The target is a DUF3299 domain-containing protein from Pseudomonas, possibly just one domain of it, and the binder is an antibody Fv.

Target sequence: MKSLDGQSVRLPGYIVPLEVSEEGRTTDFLLVPYFGACIHVPPPPSNQIVHVTSEVGVKLDELYQPYWIEGDMQVKPSTSELADAGYQMAAQKIYVYELPE

Starting design: VH: DVQLQESGPSLVKPSQTLSLTCSVTGDSITRGLWSWIRKFPGNRLEYMGFVLYNGETYYNPSLKSRISITRDTSKNQYYLDLNSVTTEDTATYYCANTQLSYWGQGTLVTVSA VL: DIVLTQSPATLSVTPGNSVSLSCRASQSVTYFLHWYQQKSHESPRLLIKYVKVRESGIPSRFSGSGSGTDFTLSINSVETEDFGMYFCQQSLELISTFGGGTKLEIK

Co-folded model of the target and the binder:
């Protein structure tokens, strides 16, 4: 969406790694709107997928839960082995989406 | 440390429902996902399904008409019901956490007349 | 379903020698491939996650490699405690599948 280009936003979603390190982290991943997207079921439309890069990354053993990701978003397509994304983001903050009790 | 423990009957008659409990300590079942896996005689493993932190469930398509996974968050337990069992359901049943890094000890369930 | 084919079915080895166990997927799993050990009367034990990431407490003689459809678990200088079953597992699908296993036994 062009109105979001260059804006700092906070987005919720699930992380699908595009790269993994020997230390068990991913710094290059997709943010998708529901669990299992791009893996088990056909990918959602590209305008619902964000290609995210992160300097610190996320531990692979914590991917089953949703996250908040904050960063500057660009309306810039990308392609990957798993899906096409309509947006890119350099993440500034990544933290768990805590479910209420 | 996370610990999982299966409990339930060791013998079930054909056509009945197999019901098992997984009791979890050291973590909350409202985080991550919580699985049931079984191992048949002959060392074949089958992933049966799981319940997600938000209560959503996902089942192996081969079991979808017969399997139900439920939970009780106040007891930190989740459950397996497998309907209409046959002798082919004889297996060791395991519960396990999200990335299968913690497993219960397993419980052998025999289906026999 | 993604089928995982492990070979060989049985591998006989003298302690001190090195071995490699193969897991092949019917379609790419990228790096959503994990390895487990199961000894007699024990629960499965996670060894290697995401192809090459050793689980905490796993000896460095265990290592994983591969990508896409072809994966290998390597054991340098097999020890007597290593004998047992080895399974690969893919987690690319919501409902995981396991390979048929390789039995590692003393020669």
């Amino acid at each position: 969406m062009k109105s979001l280009d260059g804006q700092s936003v906070r987005l919720p979603g699930y992380i699908v790694p595009l790269e993994v390190s020997e230390e068990g982290r991913t710094t290059d991943f997709l943010l998708v709107p529901y669990f299992g997207a791009c893996i088990h079921v056909p990918p959602p439309p590209s305008n619902q997928i964000v290609h995210v890069t992160s300097e610190v990354g996320v531990k692979l053993d914590e991917l089953y839960q949703p996250y908040w990701i904050e960063g500057d978003m660009q309306v810039k397509p990308s392609t990957s082995e798993l899906a096409d994304a309509g947006y890119q983001m350099a993440a500034q903050k990544i933290y768990v989406y805590e479910l209420p009790e | 440390d996370v610990q999982l423990q299966e409990s339930g009957p060791s013998l079930v008659k054909p056509s009945q429902t197999l019901s098992l409990t997984c009791s979890v300590t050291g973590d909350s079942i409202t985080r991550g996902l919580w699985s049931w896996i079984r191992k048949f005689p002959g060392n074949r493993l089958e992933y049966m399904g799981f319940v997600l932190y938000n209560g959503e469930t996902y089942y192996n398509p081969s079991l979808k008409s017969r399997i139900s996974i439920t939970r009780d968050t106040s007891k930190n337990q989740y459950y397996l019901d497998l309907n209409s069992v046959t002798t082919e359901d004889t297996a060791t049943y395991y519960c396990a956490n999200t990335q299968l890094s913690y497993w219960g000890q397993g419980t052998l369930v025999t289906v026999s007349a | 379903d993604i089928v995982l084919t492990q070979s060989p079915a049985t591998l006989s080895v003298t302690p001190g020698n090195s071995v490699s166990l193969s897991c092949r997927a019917s379609q790419s799993v990228t790096y959503f491939l994990h390895w487990y050990q199961q000894k007699s009367h024990e629960s499965p034990r996670l060894l290697i996650k995401y192809v090459k990431v050793r689980e905490s407490g796993i000896p460095s003689r265990f290592s994983g490699s591969g990508s896409g459809t072809d994966f290998t678990l390597s054991i340098n200088s097999v020890e007597t405690e290593d004998f047992g079953m080895y399974f690969c597992q893919q987690s690319l699908e919501l409902i995981s599948t396991f390979g048929g296993g390789t039995k590692l036994e003393i020669k």

The site is mostly loops, with a few strand residues such as Y14 and P17. It offers nonpolar and aromatic side chains, including V20, F35, I39, L60 and Y64, alongside acidic ones such as D61 and E81.

Structures and binding effects here are computed predictions, and none is an experimental finding. Binder residues carry VH or VL and are numbered sequentially along each chain; residues without a prefix are the target's. Each design is compared with its parent, the best design so far.

## Design 1: VL L92I

Does VL L92I leave binding unchanged?

Prediction: No, binding goes down. In the parent, VL L92 in CDR-L3 rests against I39. Isoleucine branches closer to the backbone and may fit less well, but the mutant cannot be placed reliably on the target, so that remains a guess. The parent stays.

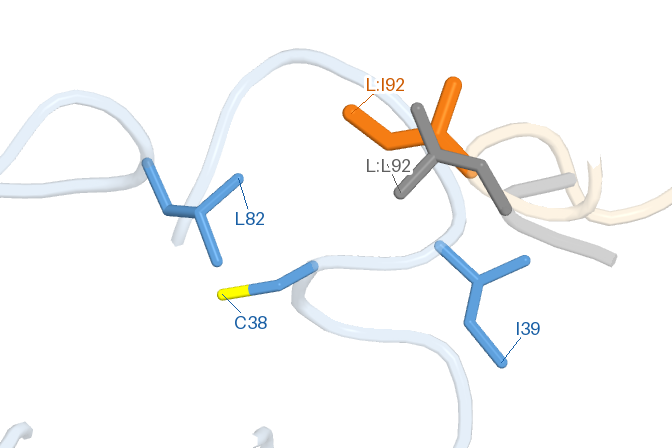
VL L92I, with the old side chain in gray, the new one in orange and target C38, I39 and L82 in blue. These views use one predicted model apiece and draw its polar contacts as dashes; some don't hold up in repeat predictions, and the text doesn't count them.

## Design 2: VH G32L + VH N54S

Suppose someone swaps in VH G32L + VH N54S. Is that an upgrade for binding?

Prediction: No, a downgrade. VH G32 only grazes Y64, as VH N54 does L99. Leucine might crowd a spot suited to glycine, but with no dependable model of the complex and both mutations made together, we cannot assign blame.

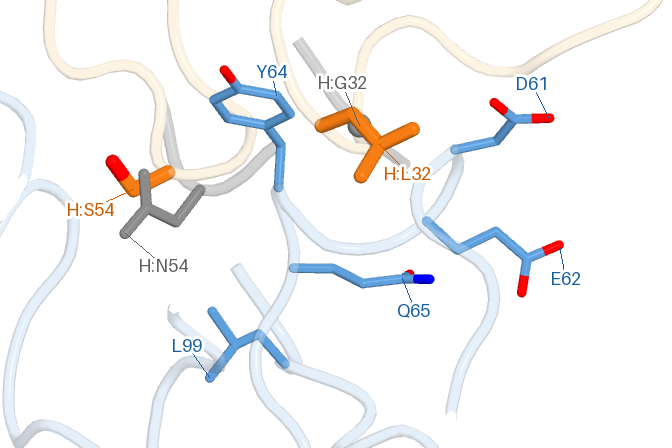
VH G32L + VH N54S near target D61, Y64, Q65 and L99.

## Design 3: VL V53T

Can we order VL V53T without worrying about losing binding?

Prediction: No, binding likely drops sharply. VL V53 in CDR-L2 lies against E22 and G24. Threonine has nearly the same shape but trades a methyl for a hydroxyl, which may be costly to shield from water. Where the mutant sits is too uncertain to check this.

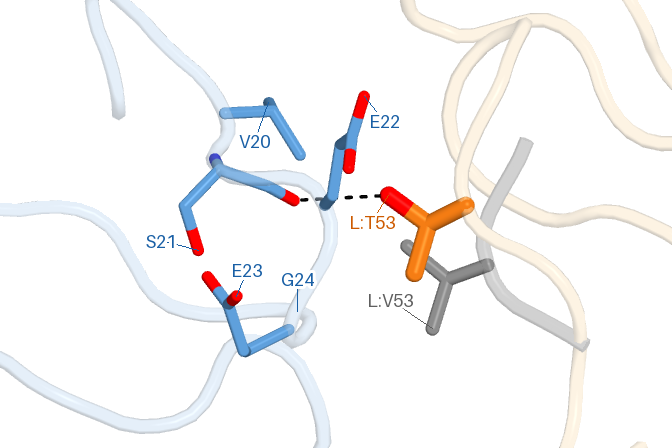
VL V53T beside the target stretch from V20 to G24.

## Design 4: VH G32N + VL Y50V

Does VH G32N + VL Y50V leave binding unchanged?

Prediction: No, binding goes far down. The parent's VL Y50 leans on L60, while VH G32 brushes Y64. Valine may be too short to replace the ring, or losing glycine may hurt. No trustworthy arrangement emerges to separate these ideas.

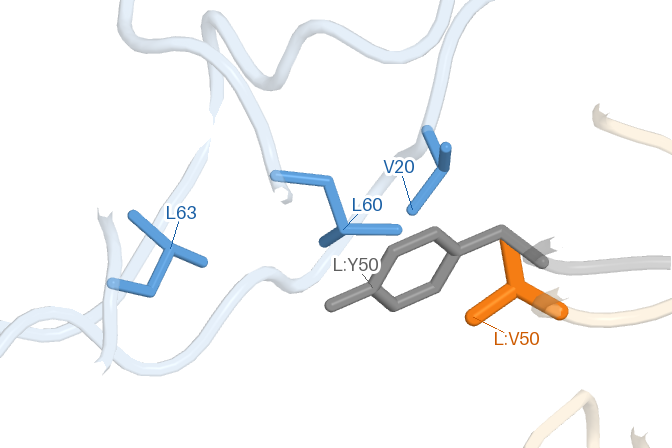
VL Y50V with target V20, L60 and L63.

## Design 5: VL T30I + VL L92K

Would swapping in VL T30I + VL L92K be an upgrade for binding?

Prediction: Yes, an upgrade. VL K92 keeps leucine's contact with I39, hydrogen-bonds to that residue's backbone, and uses its own backbone to bond with H40. Lysine plausibly suits this loop by combining a nonpolar stem with a polar tip. VL I30 only skims E81 and L82, where threonine sat against E81.

Elsewhere, VH R31 gains a salt bridge with E98 and the VH G32 backbone bonds to Q65, while VL S28 loses its bond to E81 and VL F32 leaves P17. Neither mutation is tested alone, and both pass into the new parent.

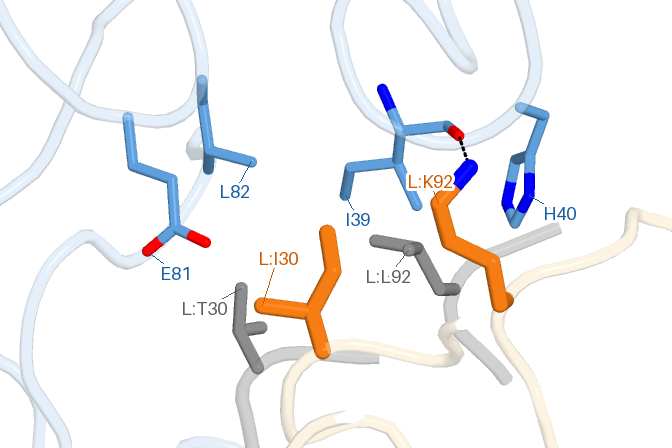
VL T30I + VL L92K with target I39, H40, E81 and L82.

## Design 6: VH Y53K + VL Y50W

Can we order VH Y53K + VL Y50W without risking binding?

Prediction: No, binding likely falls a long way. VH Y53 in CDR-H2 hydrogen-bonds to Y14 and nestles among Y14, Q65, P66 and L99. Lysine bonds to Q65 and touches L99 but abandons Y14 and P66, and the VH R31 salt bridge and VH G32 bond disappear. VL W50 preserves tyrosine's contacts with V20 and L60, so suspicion falls mainly on the VH mutation.

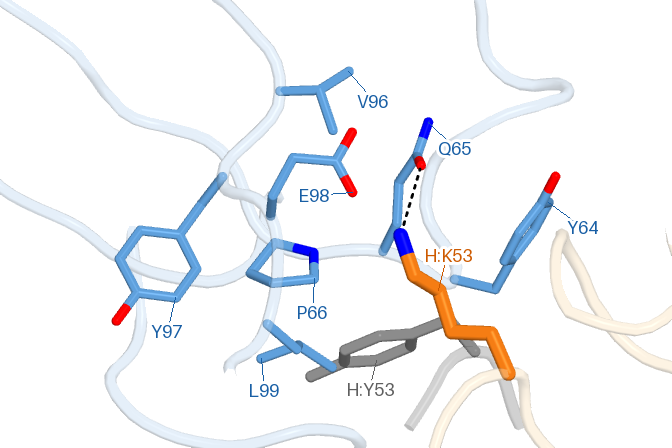
VH Y53K among target Q65, P66, E98 and L99.

## Design 7: VH T98I

Does VH T98I leave binding unchanged?

Prediction: Yes, essentially unchanged. VH T98 in CDR-H3 touches Y64, whereas isoleucine finds no lasting partner. VH L100 replaces VH Q99 against D61, and the VL L94 backbone bonds to H40, perhaps offsetting the loss. We keep the parent.

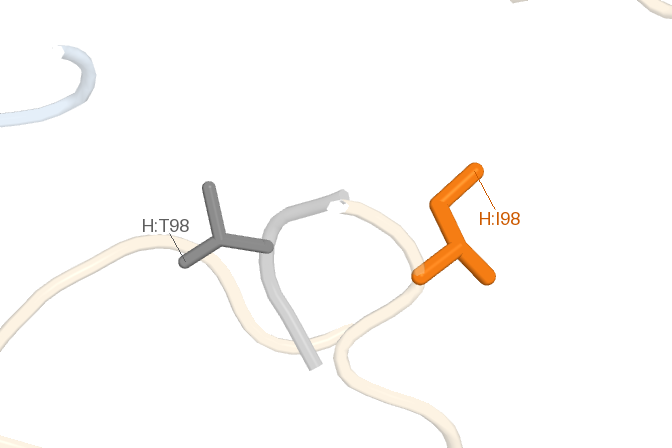
VH T98I, with the old binder overlaid on the new pose and no target residue near enough to draw.

## Design 8: VH R31L

Suppose we substitute VH R31L. Is that an upgrade for binding?

Prediction: No, more of a wash. The salt bridge from this CDR-H1 arginine to E98 gives way to glancing contacts with Q65 and V96. The bridge may be worth little, as is common when water competes for the charges. Arginine stays.

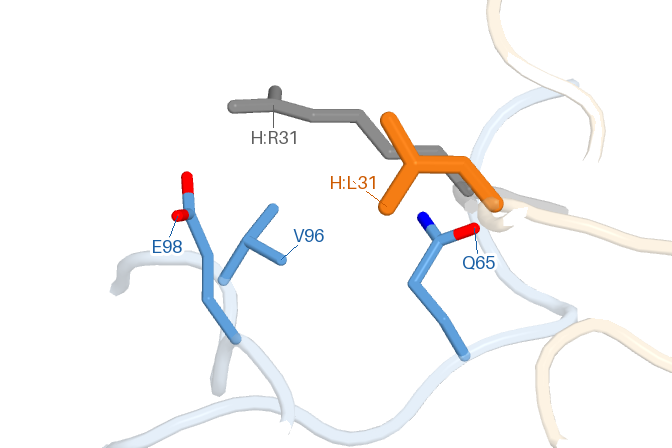
VH R31L with target Q65, V96 and E98.

## Design 9: VL Y31R + VL E93R

Can we order VL Y31R + VL E93R without fear of losing binding?

Prediction: Yes, binding should hold steady. VL Y31 in CDR-L1 bonds to the P17 backbone and lies against P17 and V20; arginine bonds to the L18 backbone instead, possibly a fair exchange. VL position 93 hardly reaches H40 either way. VL F32 picks up L82, and VL V53 trades G24 for V20. Neither mutation is carried forward.

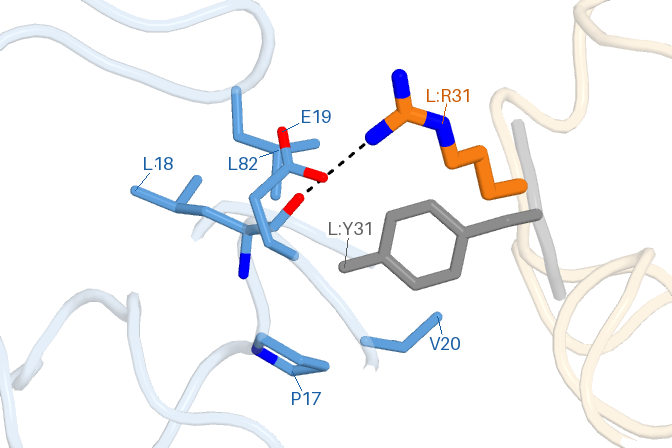
VL Y31R near target P17, L18, V20 and L82.

## Design 10: VH L52M

Does VH L52M leave binding where it is?

Prediction: Yes, about unchanged. Leucine and methionine both meet F35 from CDR-H2, and VL K52 adds a contact with V20. Either nonpolar side chain seems adequate against the F35 ring, and the parent stands.

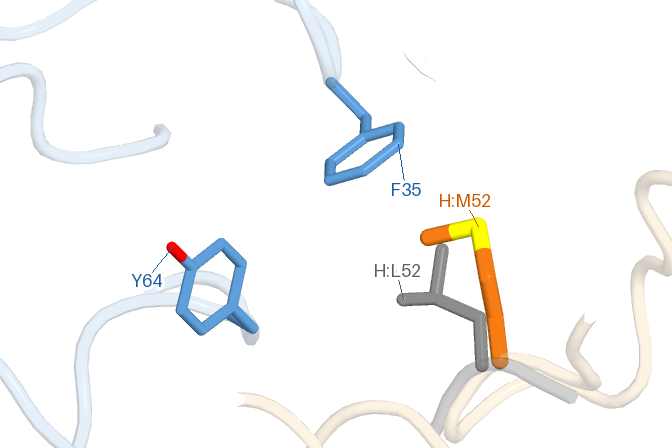
VH L52M with target F35 and Y64.

## Design 11: VL Y31T + VL E93I

Suppose someone swaps in VL Y31T + VL E93I. Is that an upgrade for binding?

Prediction: No, a downgrade. VL T31 loses tyrosine's hold on P17 and V20, and VL I93 merely grazes I39 and H40. The hydrogen bonds from VL K92 and VH G32 vanish, although VL I30 gains L82 and VL F32 gains P17. Threonine may lack the reach that lets tyrosine or arginine find the target backbone, but its effect is not isolated.

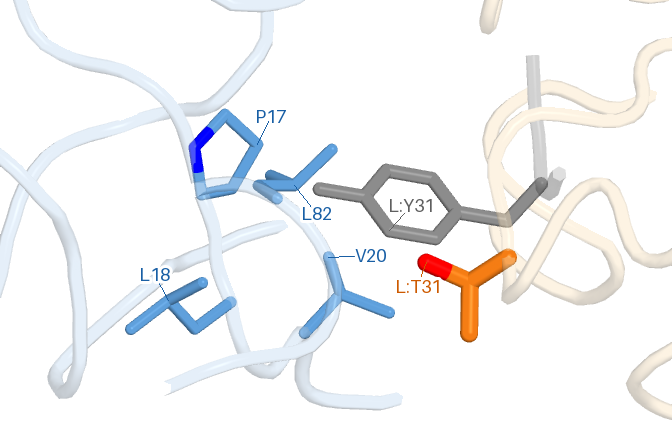
VL Y31T near target P17, L18, V20 and L82.

## Design 12: VH T98N

Can we order VH T98N without worrying about losing binding?

Prediction: Yes, binding should improve. Asparagine keeps the Y64 contact and adds a hydrogen bond to the D61 backbone. Neither threonine nor isoleucine makes that bond, so the amide is a likely source of the gain. Other contacts shuffle: the VL L94 backbone bonds to H40, for instance, while VH Q99 comes away from D61. This becomes the parent.

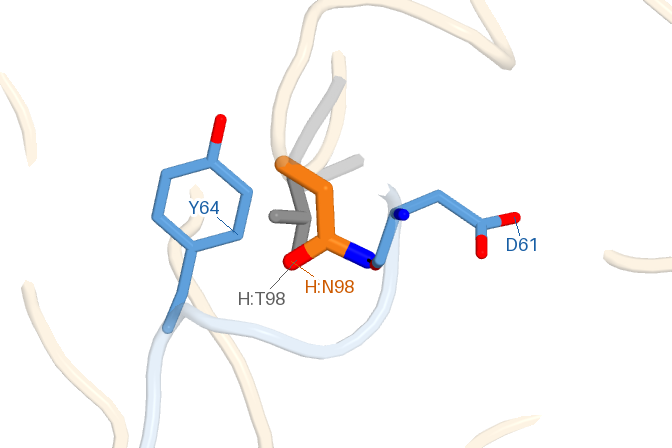
VH T98N with target D61 and Y64.

## Design 13: VH L33Q + VH T57S

Does VH L33Q + VH T57S leave binding unchanged?

Prediction: No, binding goes up. VH Q33 in CDR-H1 lies against Y64 as leucine did, and VH position 57 in CDR-H2 has no stable target contact before or after. Its neighbor VH Y58 now reaches F35, while VL I30 leaves E81. A small loop adjustment could be responsible, though the mutated residues' own contacts do not explain the gain. Both mutations join the parent.

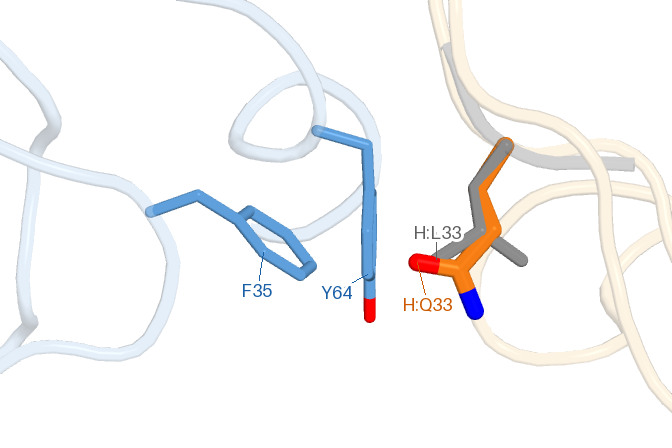
VH L33Q with target F35 and Y64.

## Design 14: VH Y53N

Would swapping in VH Y53N be an upgrade for binding?

Prediction: No, a large downgrade. Asparagine loses Y14 and P66 and scarcely reaches Q65 and L99. VH R31 lets go of V96 and E98, and VH G32 of Q65, although VL K52 gains a bond to the V20 backbone. Lysine brought similar losses, suggesting that tyrosine both fills this patch and steadies the neighboring CDR-H1.

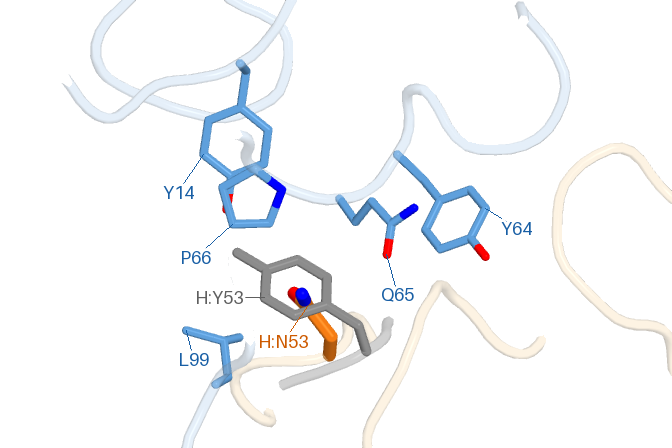
VH Y53N among target Y14, Q65, P66 and L99.

## Design 15: VL Y50F

Can we order VL Y50F without risking binding?

Prediction: Yes, binding should hold steady. Phenylalanine keeps L60 but gives up V20, and VL I30 returns to E81. The hydroxyl of this CDR-L2 tyrosine appears dispensable, but the parent is retained.

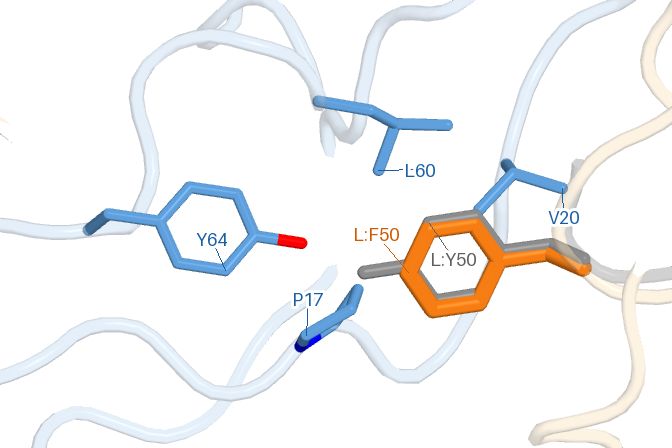
VL Y50F with target P17, V20, L60 and Y64.

## Design 16: VL Y50H

Does VL Y50H leave binding unchanged?

Prediction: Yes, much the same. Histidine also holds L60 and loses V20, with VL I30 again meeting E81. A smaller, more polar ring apparently covers L60 well enough. Tyrosine stays.

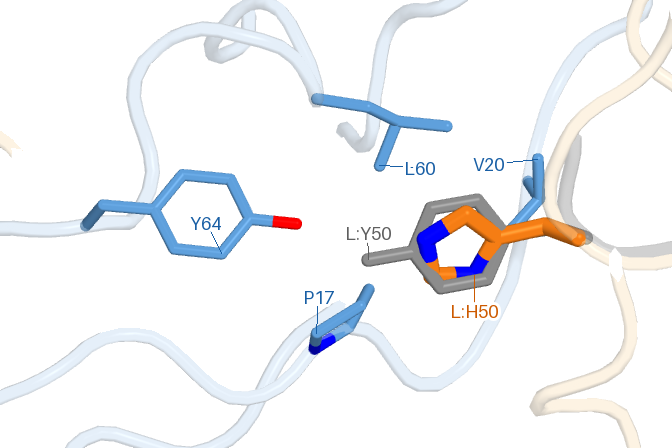
VL Y50H with target P17, V20, L60 and Y64.

## Design 17: VL Y50L + VL L94Q

Suppose we substitute VL Y50L + VL L94Q. Is that an upgrade for binding?

Prediction: No, a steep downgrade. VL L50 keeps L60 and loses V20, just as the tolerated rings do. In CDR-L3, VL Q94 stays against H40 and bonds to it through the backbone, but loses leucine's contact with F35. VH Y58 also leaves F35, VH R31 leaves V96, and VH G32 loses its bond to Q65. Uncovering F35 is a plausible cause, though losing the ring at VL position 50 may matter too.

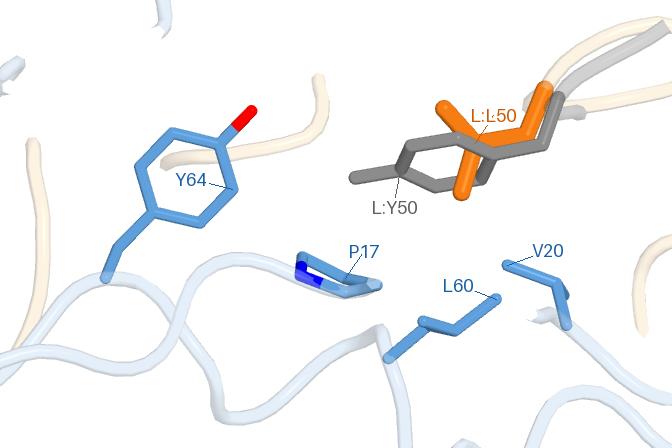
VL Y50L with target P17, V20, L60 and Y64.

## What the target wants

The best design is design 13, carrying VH L33Q + VH T57S + VH T98N + VL T30I + VL L92K. It is predicted to bind far better than the start, and its interface is modelled with confidence.

Final design: VH: DVQLQESGPSLVKPSQTLSLTCSVTGDSITRGQWSWIRKFPGNRLEYMGFVLYNGESYYNPSLKSRISITRDTSKNQYYLDLNSVTTEDTATYYCANNQLSYWGQGTLVTVSA VL: DIVLTQSPATLSVTPGNSVSLSCRASQSVIYFLHWYQQKSHESPRLLIKYVKVRESGIPSRFSGSGSGTDFTLSINSVETEDFGMYFCQQSKELISTFGGGTKLEIK

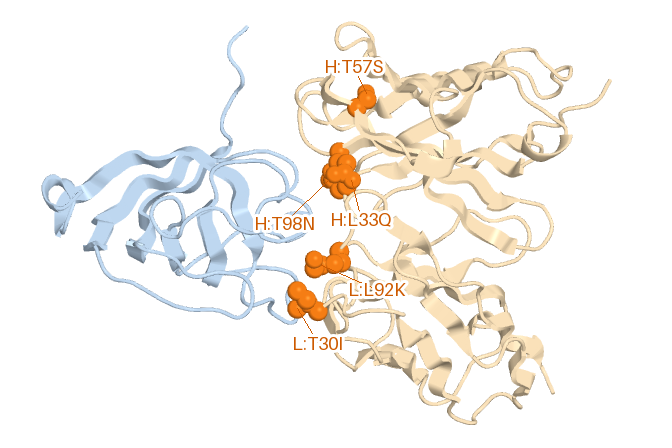
The final complex, with the target in pale blue, the binder in pale orange and side chains that differ from the start as orange spheres.

So what do the predictions favor? The clearest preferences are tyrosine at VH position 53, spanning Y14, Q65, P66 and L99, and asparagine at VH position 98, touching Y64 while bonding to the D61 backbone. They also appear to favor nonpolar cover for F35, supplied by VH F50, VH L52, VH Y58 and VL L94, and long side chains that bond to the target backbone, such as VL K92 and VL Y31. The case for VL K92, VL Y31 and VL L94, like that for VH Q33 beside Y64, rests on paired mutations.

There is predicted latitude for leucine at VH position 31, methionine at VH position 52, and phenylalanine or histidine against L60 at VL position 50. The predictions argue against replacing VH Y53 with a nonaromatic polar residue or VL V53 with threonine. More tentatively, they favor leaving VH G32 as glycine, avoiding aliphatic residues at VL position 50, and keeping VL L94 nonpolar against F35.